The starting design is a 66-residue helical minibinder that lays its first and third helices against a bacterial carboxymuconolactone decarboxylase-like domain-containing protein.

Target sequence: MAVDKDAELQRVTNLRGFRYGLHDFLAEVDPDFLKAVNDTVESQYINTQVLDRKTKELAIIVACISQVDLASHLQIHIHAAVQAGATGEEILSMINLVGDWIGHVARIRALEAWRIYFRPDLPTIDRVIELRESE

Starting binder: SVIYEYEQNRRFVYQIFGEAYAKEFDAMFAKVMEIVKANGYTEEEAAKEFRKHVYEFMKYVIKANQ

This is the structural model for those sequences.
């Protein structure tokens, strides 16, 4: 039987608690793959419980940091980690640790995403404050 | 600049929490800019004022979506 794209879209929200542009895009252009994504999420994210949800989300954040990614992927998984009980302190500690293996450029990107979520009272990292004049 | 930070934070709000909250964020920014204008704030003072409001907004929207 053909995949019911509206049912699979609702299934995203039922499984994850959120939906973003990827899911709407797949429902239009490849609903079979949307179903495959939902099946994987149900199997590995929901039903497989060797790692609790908090640990899974922290691992996904590490994956997002390690690759060039859509900005929303890192940001939504920071949110999902908080929903699963992660603290800002835990996420910050993880970003700092992982940066030693992945690289400082990736760490800086992750620190800005962390700042926006937890400490938007602090100035953006993405700025130059002072340059020393050459002599 | 306050404009750069507004656009950066608005994008985050829109991407994670959606258009309705992004419109609320826009309304908050407009109120901040009225305060800035009324008090003649420098760019640095305006940015500090904005960040106080962003912090309260983010706590609000995160709590509303837990």
């Amino acid at each position: 039987m053909a995949v019911d794209k509206d049912a699979e879209l609702q299934r995203v929200t039922n499984l994850r608690g959120f939906r973003y542009g990827l899911h709407d895009f797949l429902a239009e252009v490849d609903p079979d793959f949307l179903k495959a994504v939902n099946d994987t999420v149900e199997s590995q994210y929901i039903n497989t419980q060797v790692l609790d949800r908090k640990t899974k989300e922290l691992a996904i954040i590490v994956a997002c940091i390690s690759q060039v990614d859509l900005a929303s992927h890192l940001q939504i998984h920071i949110h999902a980690a908080v929903q699963a009980g992660a603290t800002g302190e835990e996420i910050l500690s993880m970003i700092n640790l992982v940066g030693d293996w992945i690289g400082h450029v990736a760490r800086i990107r992750a620190l800005e995403a962390w700042r926006i979520y937890f400490r938007p009272d602090l100035p953006t990292i993405d700025r130059v404050i002072e340059l020393r004049e050459s002599e | 600049s306050v404009i750069y930070e507004y656009e950066q934070n608005r994008r985050f709000v829109y991407q994670i929490f959606g258009e309705a909250y992004a419109k609320e964020f826009d309304a908050m920014f407009a109120k901040v800019m009225e305060i800035v204008k009324a008090n003649g704030y420098t760019e640095e003072e305006a940015a500090k004022e904005f960040r106080k409001h962003v912090y309260e907004f983010m706590k609000y929207v995160i709590k509303a979506n837990q």

All structures and binding outcomes here are computational estimates, and none has been measured.

The binder's first helix runs from the target's loop residues Thr124 and Asp126, past Ile116, to a helical patch around Gln75. Its third helix follows the target loop at Pro120 and continues over Tyr117 to Gln83. Replacements are always in the binder, and every residue numbered above 66 is the target's. Each candidate is built on the current lead, the best design so far.

The first candidate carries Tyr4Glu. Tyr4, in the first helix, rests against target Thr124 and Asp126 and hydrogen-bonds to the latter. The replacement is predicted to impair binding. No reliable pose emerges, but a glutamate would plausibly be repelled by Asp126.

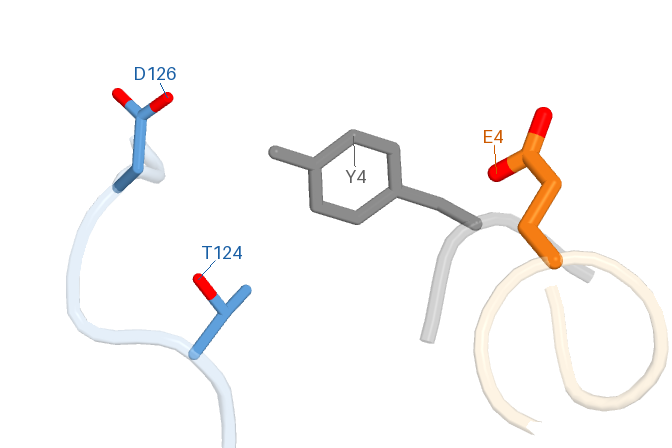
Tyr4Glu, with the old side chain in gray, the new one in orange, and target Thr124 and Asp126 in blue. In every panel, a dashed line is a polar contact in that particular model; a bond that most other predictions lack is treated as absent in the text.

Tyr4His comes paired with Tyr55Gly, which removes a third-helix ring lying on target Pro120 and Asp121. This variant is dropped, with weaker predicted binding. Its placement is uncertain, and either lost tyrosine could be responsible.

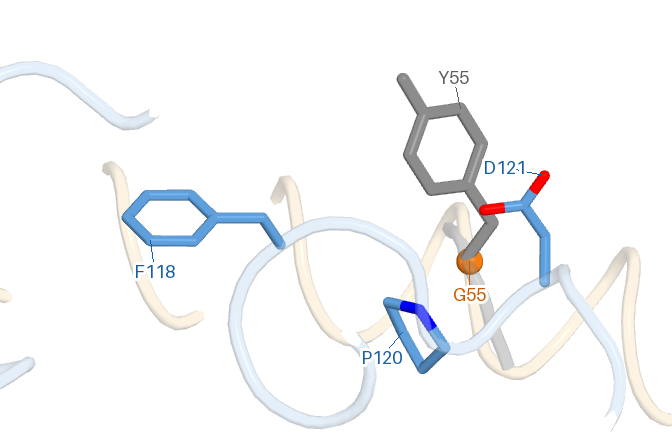
Tyr55Gly beside target Phe118, Pro120 and Asp121.

Ile62Met alters a third-helix residue that leans on target Tyr117. Carrying it, the binder is expected to be weaker than the current lead. There is no dependable pose, though flexible methionine may fit against the ring less snugly than branched isoleucine.

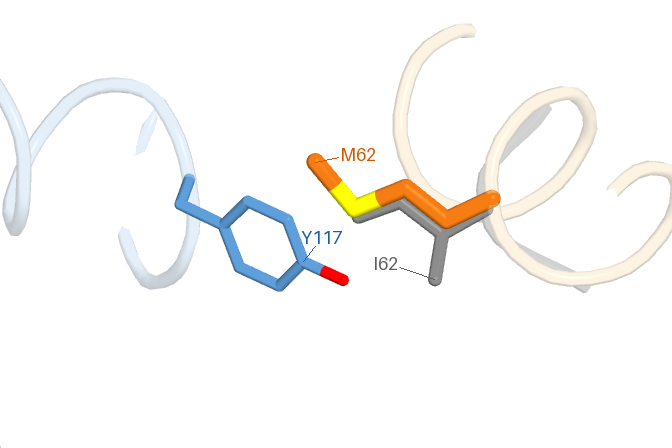
Ile62Met beside target Tyr117.

Arg11Asp reverses a first-helix charge that has no steady contact with the target. What it does to computed binding is essentially nothing, and it is not kept. The aspartate also stays clear of the target, which probably explains the indifference.

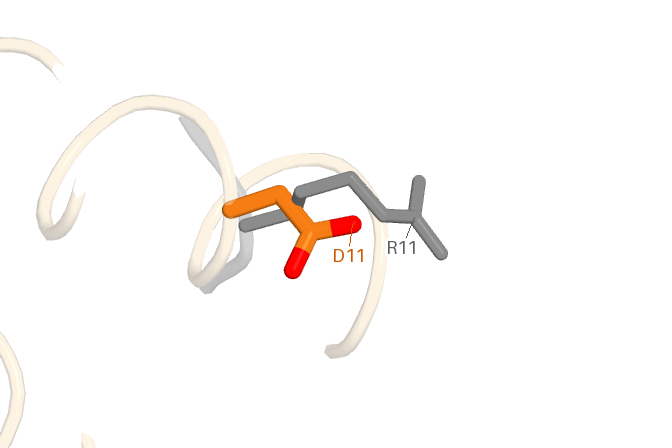
Arg11Asp, with no target residue near enough to draw.

Gln15Asn shortens a first-helix side chain that touches target Ser72. In the predictions it appears to boost binding, and this candidate becomes the current lead. Asn15 keeps Ser72 and adds a hydrogen bond to Gln75, while binder Ile16 and Met58 both gain contact with Tyr117. The shorter amide may let the helices settle more closely.

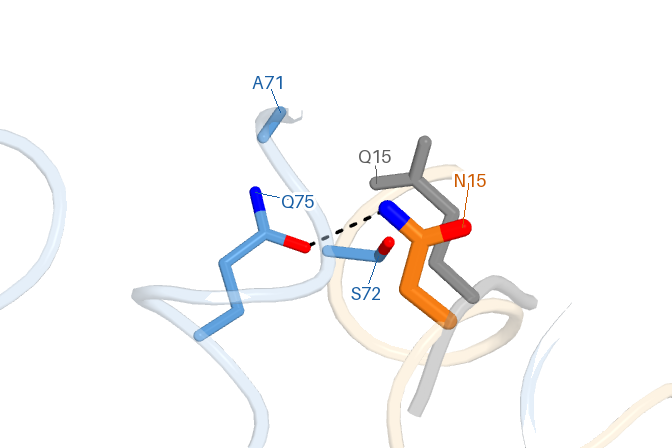
Gln15Asn among target Ala71, Ser72 and Gln75.

Arg51Val and Tyr55His change neighbors on the third helix. Arg51 lies along target Asp121 and Pro123, near the similarly charged Arg127, while Tyr55 covers Pro120 and Asp121. Swapping in both is predicted to leave a far weaker binder. No trustworthy pose results, so a loosened hold on the loop is only an inference.

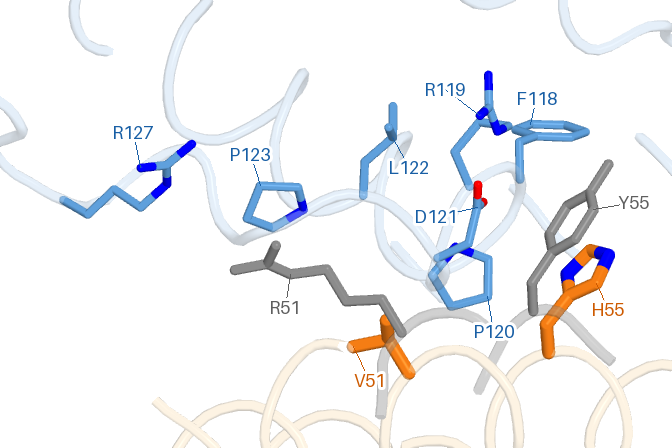
Arg51Val and Tyr55His by target Pro120, Asp121, Pro123 and Arg127.

Gln8Lys is tried with Arg51Phe. Gln8, in the first helix, hydrogen-bonds to target Glu112, Arg115 and Thr124 and touches Ile116. The pair impairs modelled binding and leaves the pose unresolved. Lysine cannot both donate and accept hydrogen bonds as glutamine does, but the loss could also come from position 51.

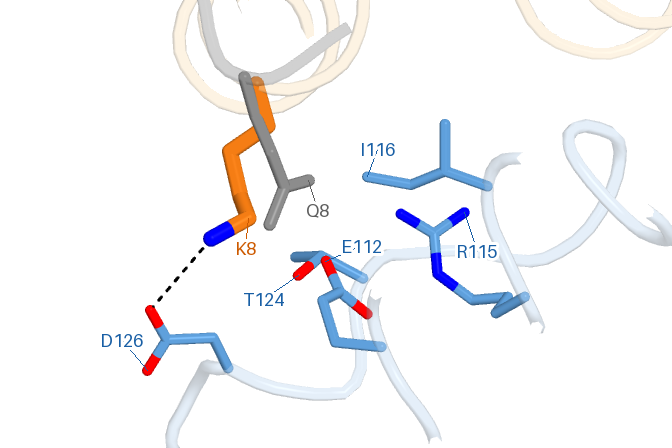
Gln8Lys among target Glu112, Arg115, Ile116 and Thr124.

Tyr4Arg replaces the partner of target Asp126, and Ala27Glu changes a second-helix residue with no lasting target contact. This one is discarded, since predicted binding is far worse. Arginine might seem a natural match for aspartate, so perhaps the tyrosine's shape matters more than charge. Without a clear pose, an effect of Glu27 cannot be excluded.

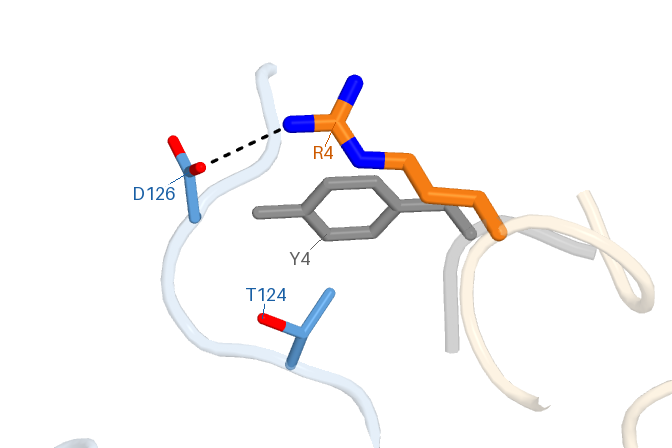
Tyr4Arg beside target Thr124 and Asp126.

Arg51Asn and Tyr55Glu revisit the residues covering target Pro120, Asp121 and Pro123. With them, the binder is expected to be much weaker than the current lead, and it cannot be placed reliably. Shorter polar side chains probably cover prolines poorly, and Glu55 may repel Asp121.

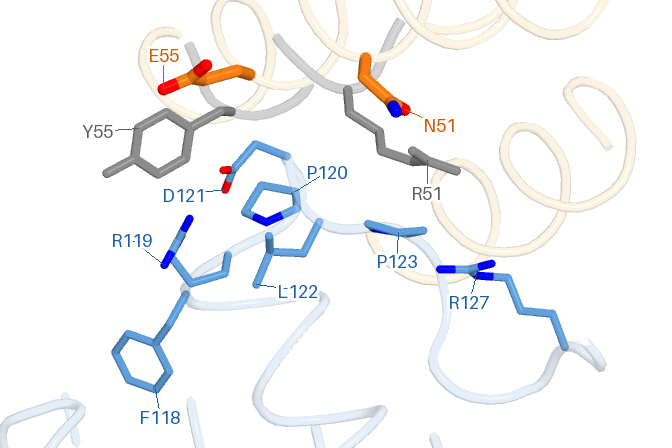
Arg51Asn and Tyr55Glu by target Pro120, Asp121, Pro123 and Arg127.

Arg51Val alone removes the arginine from target Asp121 and Pro123. Its effect on computed binding is to reduce it sharply. Although no firm pose is available, this replacement is sufficient for a large loss, perhaps because valine lacks both the reach and a positive charge to complement Asp121.

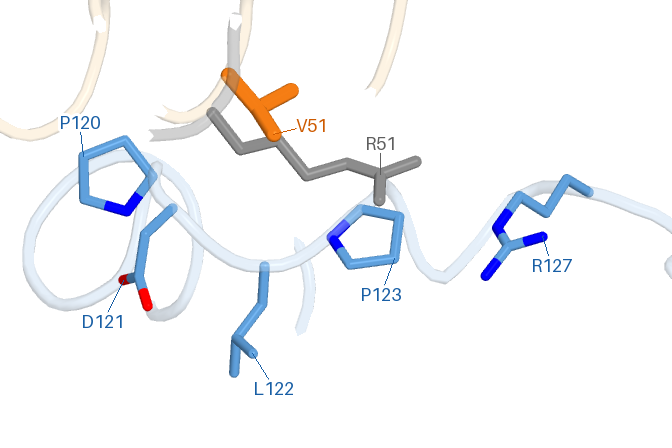
Arg51Val near target Asp121, Pro123 and Arg127.

Tyr55Phe takes the hydroxyl off the ring over target Pro120, while Ile62Glu changes the residue against Tyr117. Together they appear to compromise predicted binding severely. Putting a charge at a hydrophobic contact is the likelier cause, but the pose is uncertain and the two effects are not separated.

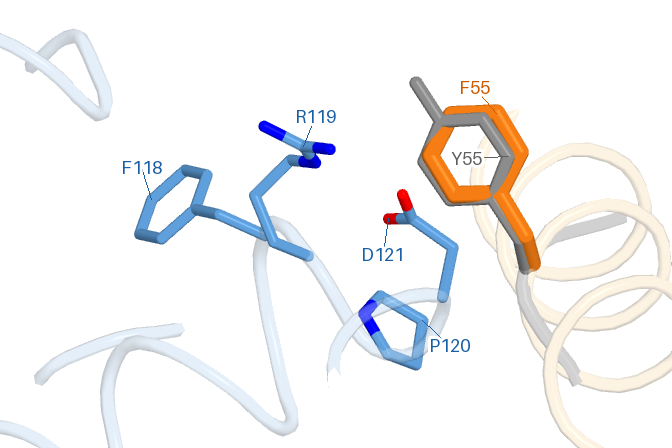
Tyr55Phe beside target Arg119, Pro120 and Asp121.

Asn9Val and Gln66Met alter two marginal contacts. Asn9, in the first helix, only grazes target Ile116 and Pro120, and the terminal Gln66 brushes Gln83. This variant is a keeper, with far better predicted binding, and becomes the current lead. Val9 now sits against Ile116 and Met66 against Val82. Binder Asn65 gains a backbone hydrogen bond to His79, though Met58 loses Tyr117. Both replacements match nonpolar side chains to nonpolar surface, a likely benefit that neither can claim alone.

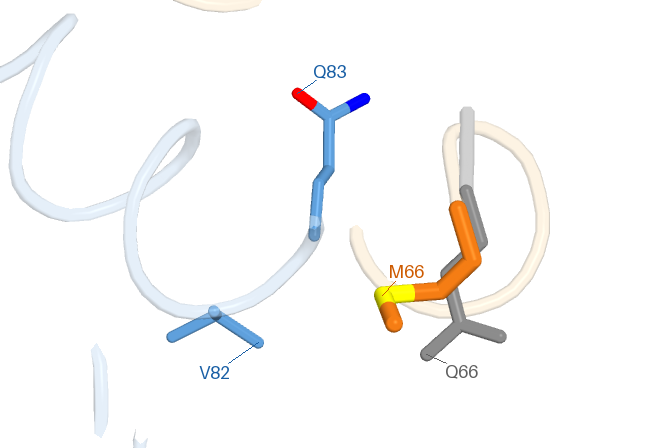
Gln66Met beside target Val82 and Gln83.

Phe12Ala and Val54Ala trim the first and third helices. Phe12 contacts target Gln75, Ala113, Ile116 and Tyr117, and Val54 meets Pro120. Swapping in the alanines is predicted to leave a stronger binder, which becomes the current lead. Ala12 scarcely reaches Gln75 and Ile116, and Ala54 retains Pro120. Binder Tyr55 adds Arg119, and Met58 regains Tyr117. Less bulk may let the third helix seat better, although either alanine could be responsible.

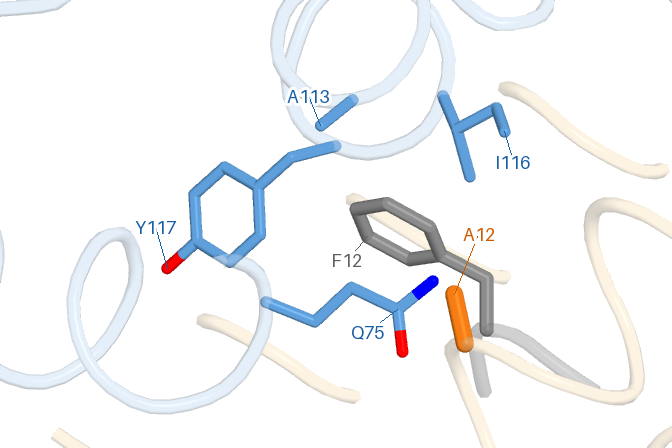
Phe12Ala among target Gln75, Ala113, Ile116 and Tyr117.

Ile62Met returns with Asn65His. Ile62 touches target Tyr117, and Asn65, at the end of the third helix, makes backbone hydrogen bonds to His79 and Gln83. The combination greatly impairs modelled binding. Met62 still meets Tyr117, but His65 keeps only the Gln83 bond. That loss may add to the cost seen with methionine alone.

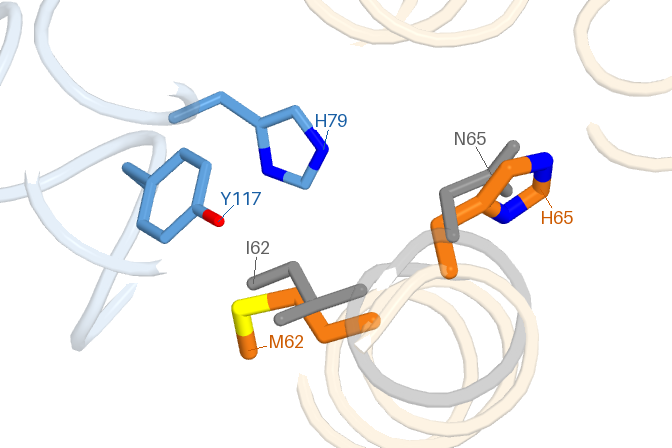
Asn65His and Ile62Met with target His79 and Tyr117.

Arg51Phe is now tried alone at the contact with target Asp121 and Pro123. Carrying it, the binder is predicted to be weaker than the current lead. The ring keeps both contacts and adds Leu122, while binder Glu5 gains Pro123 and Val9 gains Pro120. However, Gln8 loses Ile116 and its hydrogen bonds to Glu112 and Arg115. The extra packing seems to come with a shift that breaks a more valuable polar network.

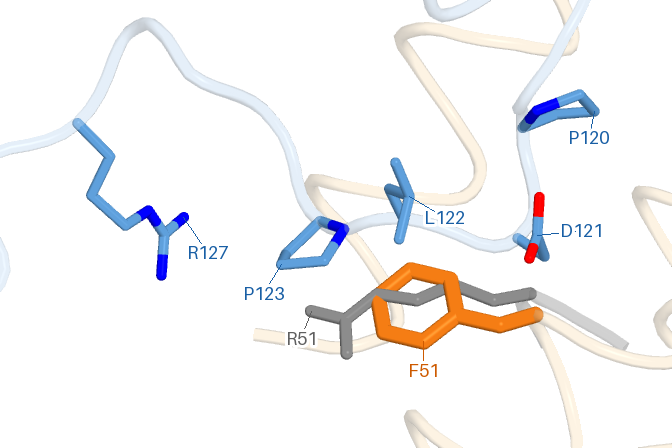
Arg51Phe beside target Asp121, Leu122 and Pro123.

Thr42Asn changes a binder loop residue with no regular target contact, and Tyr55His changes the ring on target Arg119, Pro120 and Asp121. The pair does essentially nothing to predicted binding and is not carried forward. Asn42 stays off the interface, while His55 gives up Arg119 but hydrogen-bonds to Asp121, possibly an even trade.

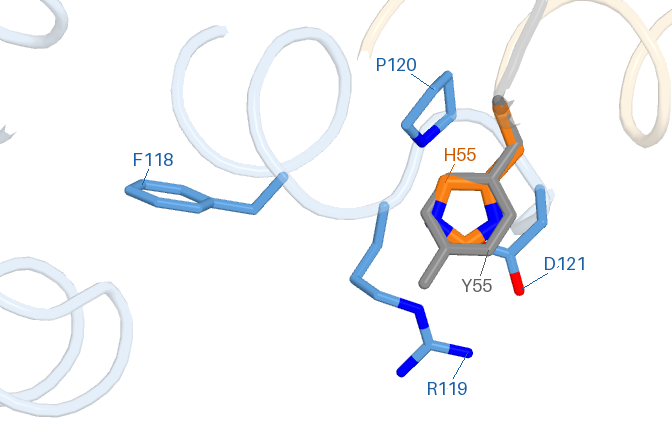
Tyr55His beside target Arg119, Pro120 and Asp121.

Arg51Asp accompanies Tyr55His, again along the target loop from Arg119 to Pro123. By the calculations, binding appears badly compromised. His55 behaves as before, but Asp51 touches only Asp121, and binder Gln8 again loses Glu112, Arg115 and Ile116. Since His55 was tolerated in the previous candidate, suspicion falls on placing a short acid against Asp121.

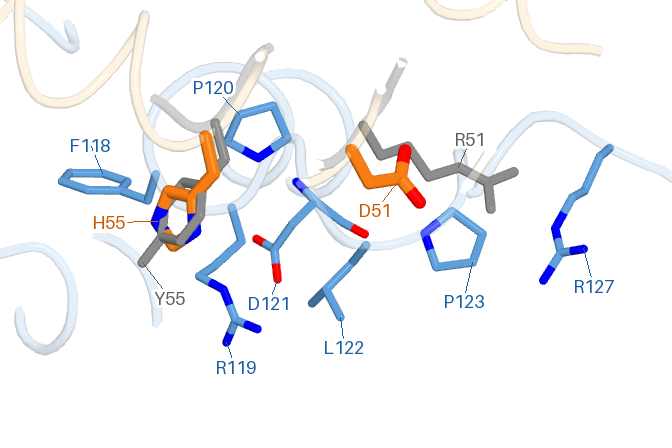
Tyr55His and Arg51Asp by target Pro120, Asp121, Pro123 and Arg127.

Glu5Asp shortens a first-helix residue resting on target Thr124, and Asn65Tyr enlarges the partner of His79 and Gln83. Swapping these in is expected to leave a much weaker binder. Asp5 hardly reaches Thr124, Tyr65 loses the His79 bond, and binder Gln8 slips off Ile116. Arg51 is also no longer close to Arg127. Both ends of the interface seem to loosen, so the blame cannot be assigned to one.

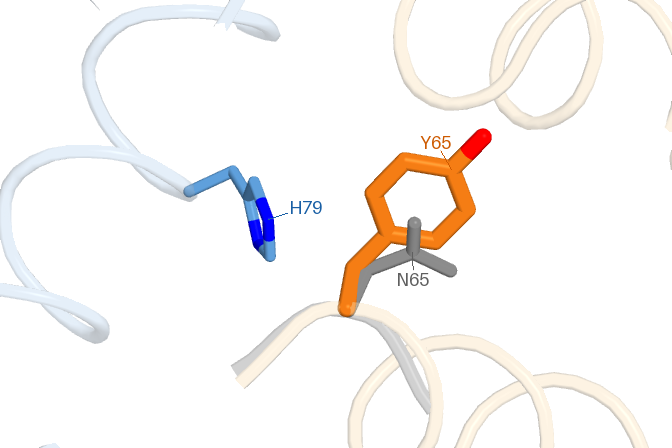
Asn65Tyr beside target His79.

The best design of the series combines Asn9Val, Phe12Ala, Gln15Asn, Val54Ala and Gln66Met, and is predicted to bind far better than the start, with a confidently modelled interface.

Final binder: SVIYEYEQVRRAVYNIFGEAYAKEFDAMFAKVMEIVKANGYTEEEAAKEFRKHAYEFMKYVIKANM

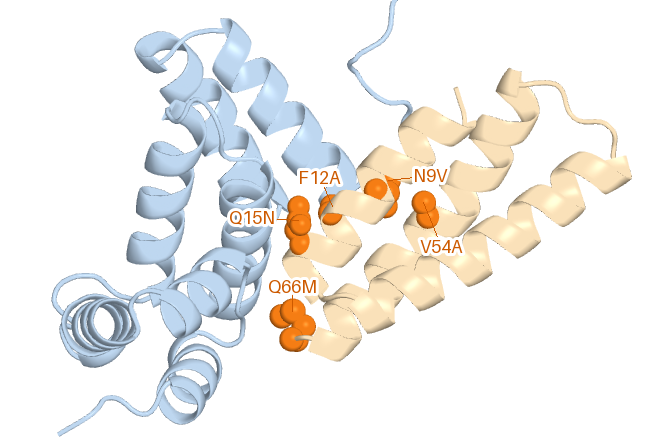
The final complex, with the target in pale blue, the binder in pale orange, and side chains that differ from the start as orange spheres.

On the binder's first helix, the predictions favor well-placed hydrogen bonds: tyrosine at 4 for target Asp126, glutamine at 8 for Glu112, Arg115 and Thr124, and asparagine at 15 for Gln75. On the third helix they favor arginine at 51 along Asp121 and Pro123, a ring such as tyrosine or histidine at 55 over Pro120, and isoleucine at 62 against Tyr117. They also favor nonpolar residues at 9 and 66, facing Ile116 and Val82, and small ones at 12 and 54, though each preference was tested only as a pair. Glu5 and Asn65 are best retained, also on paired evidence.

The predictions argue against acids beside the target's aspartates, short side chains at 51, and added bulk that gains contacts at the expense of the hydrogen bonds made by Gln8 or Asn65.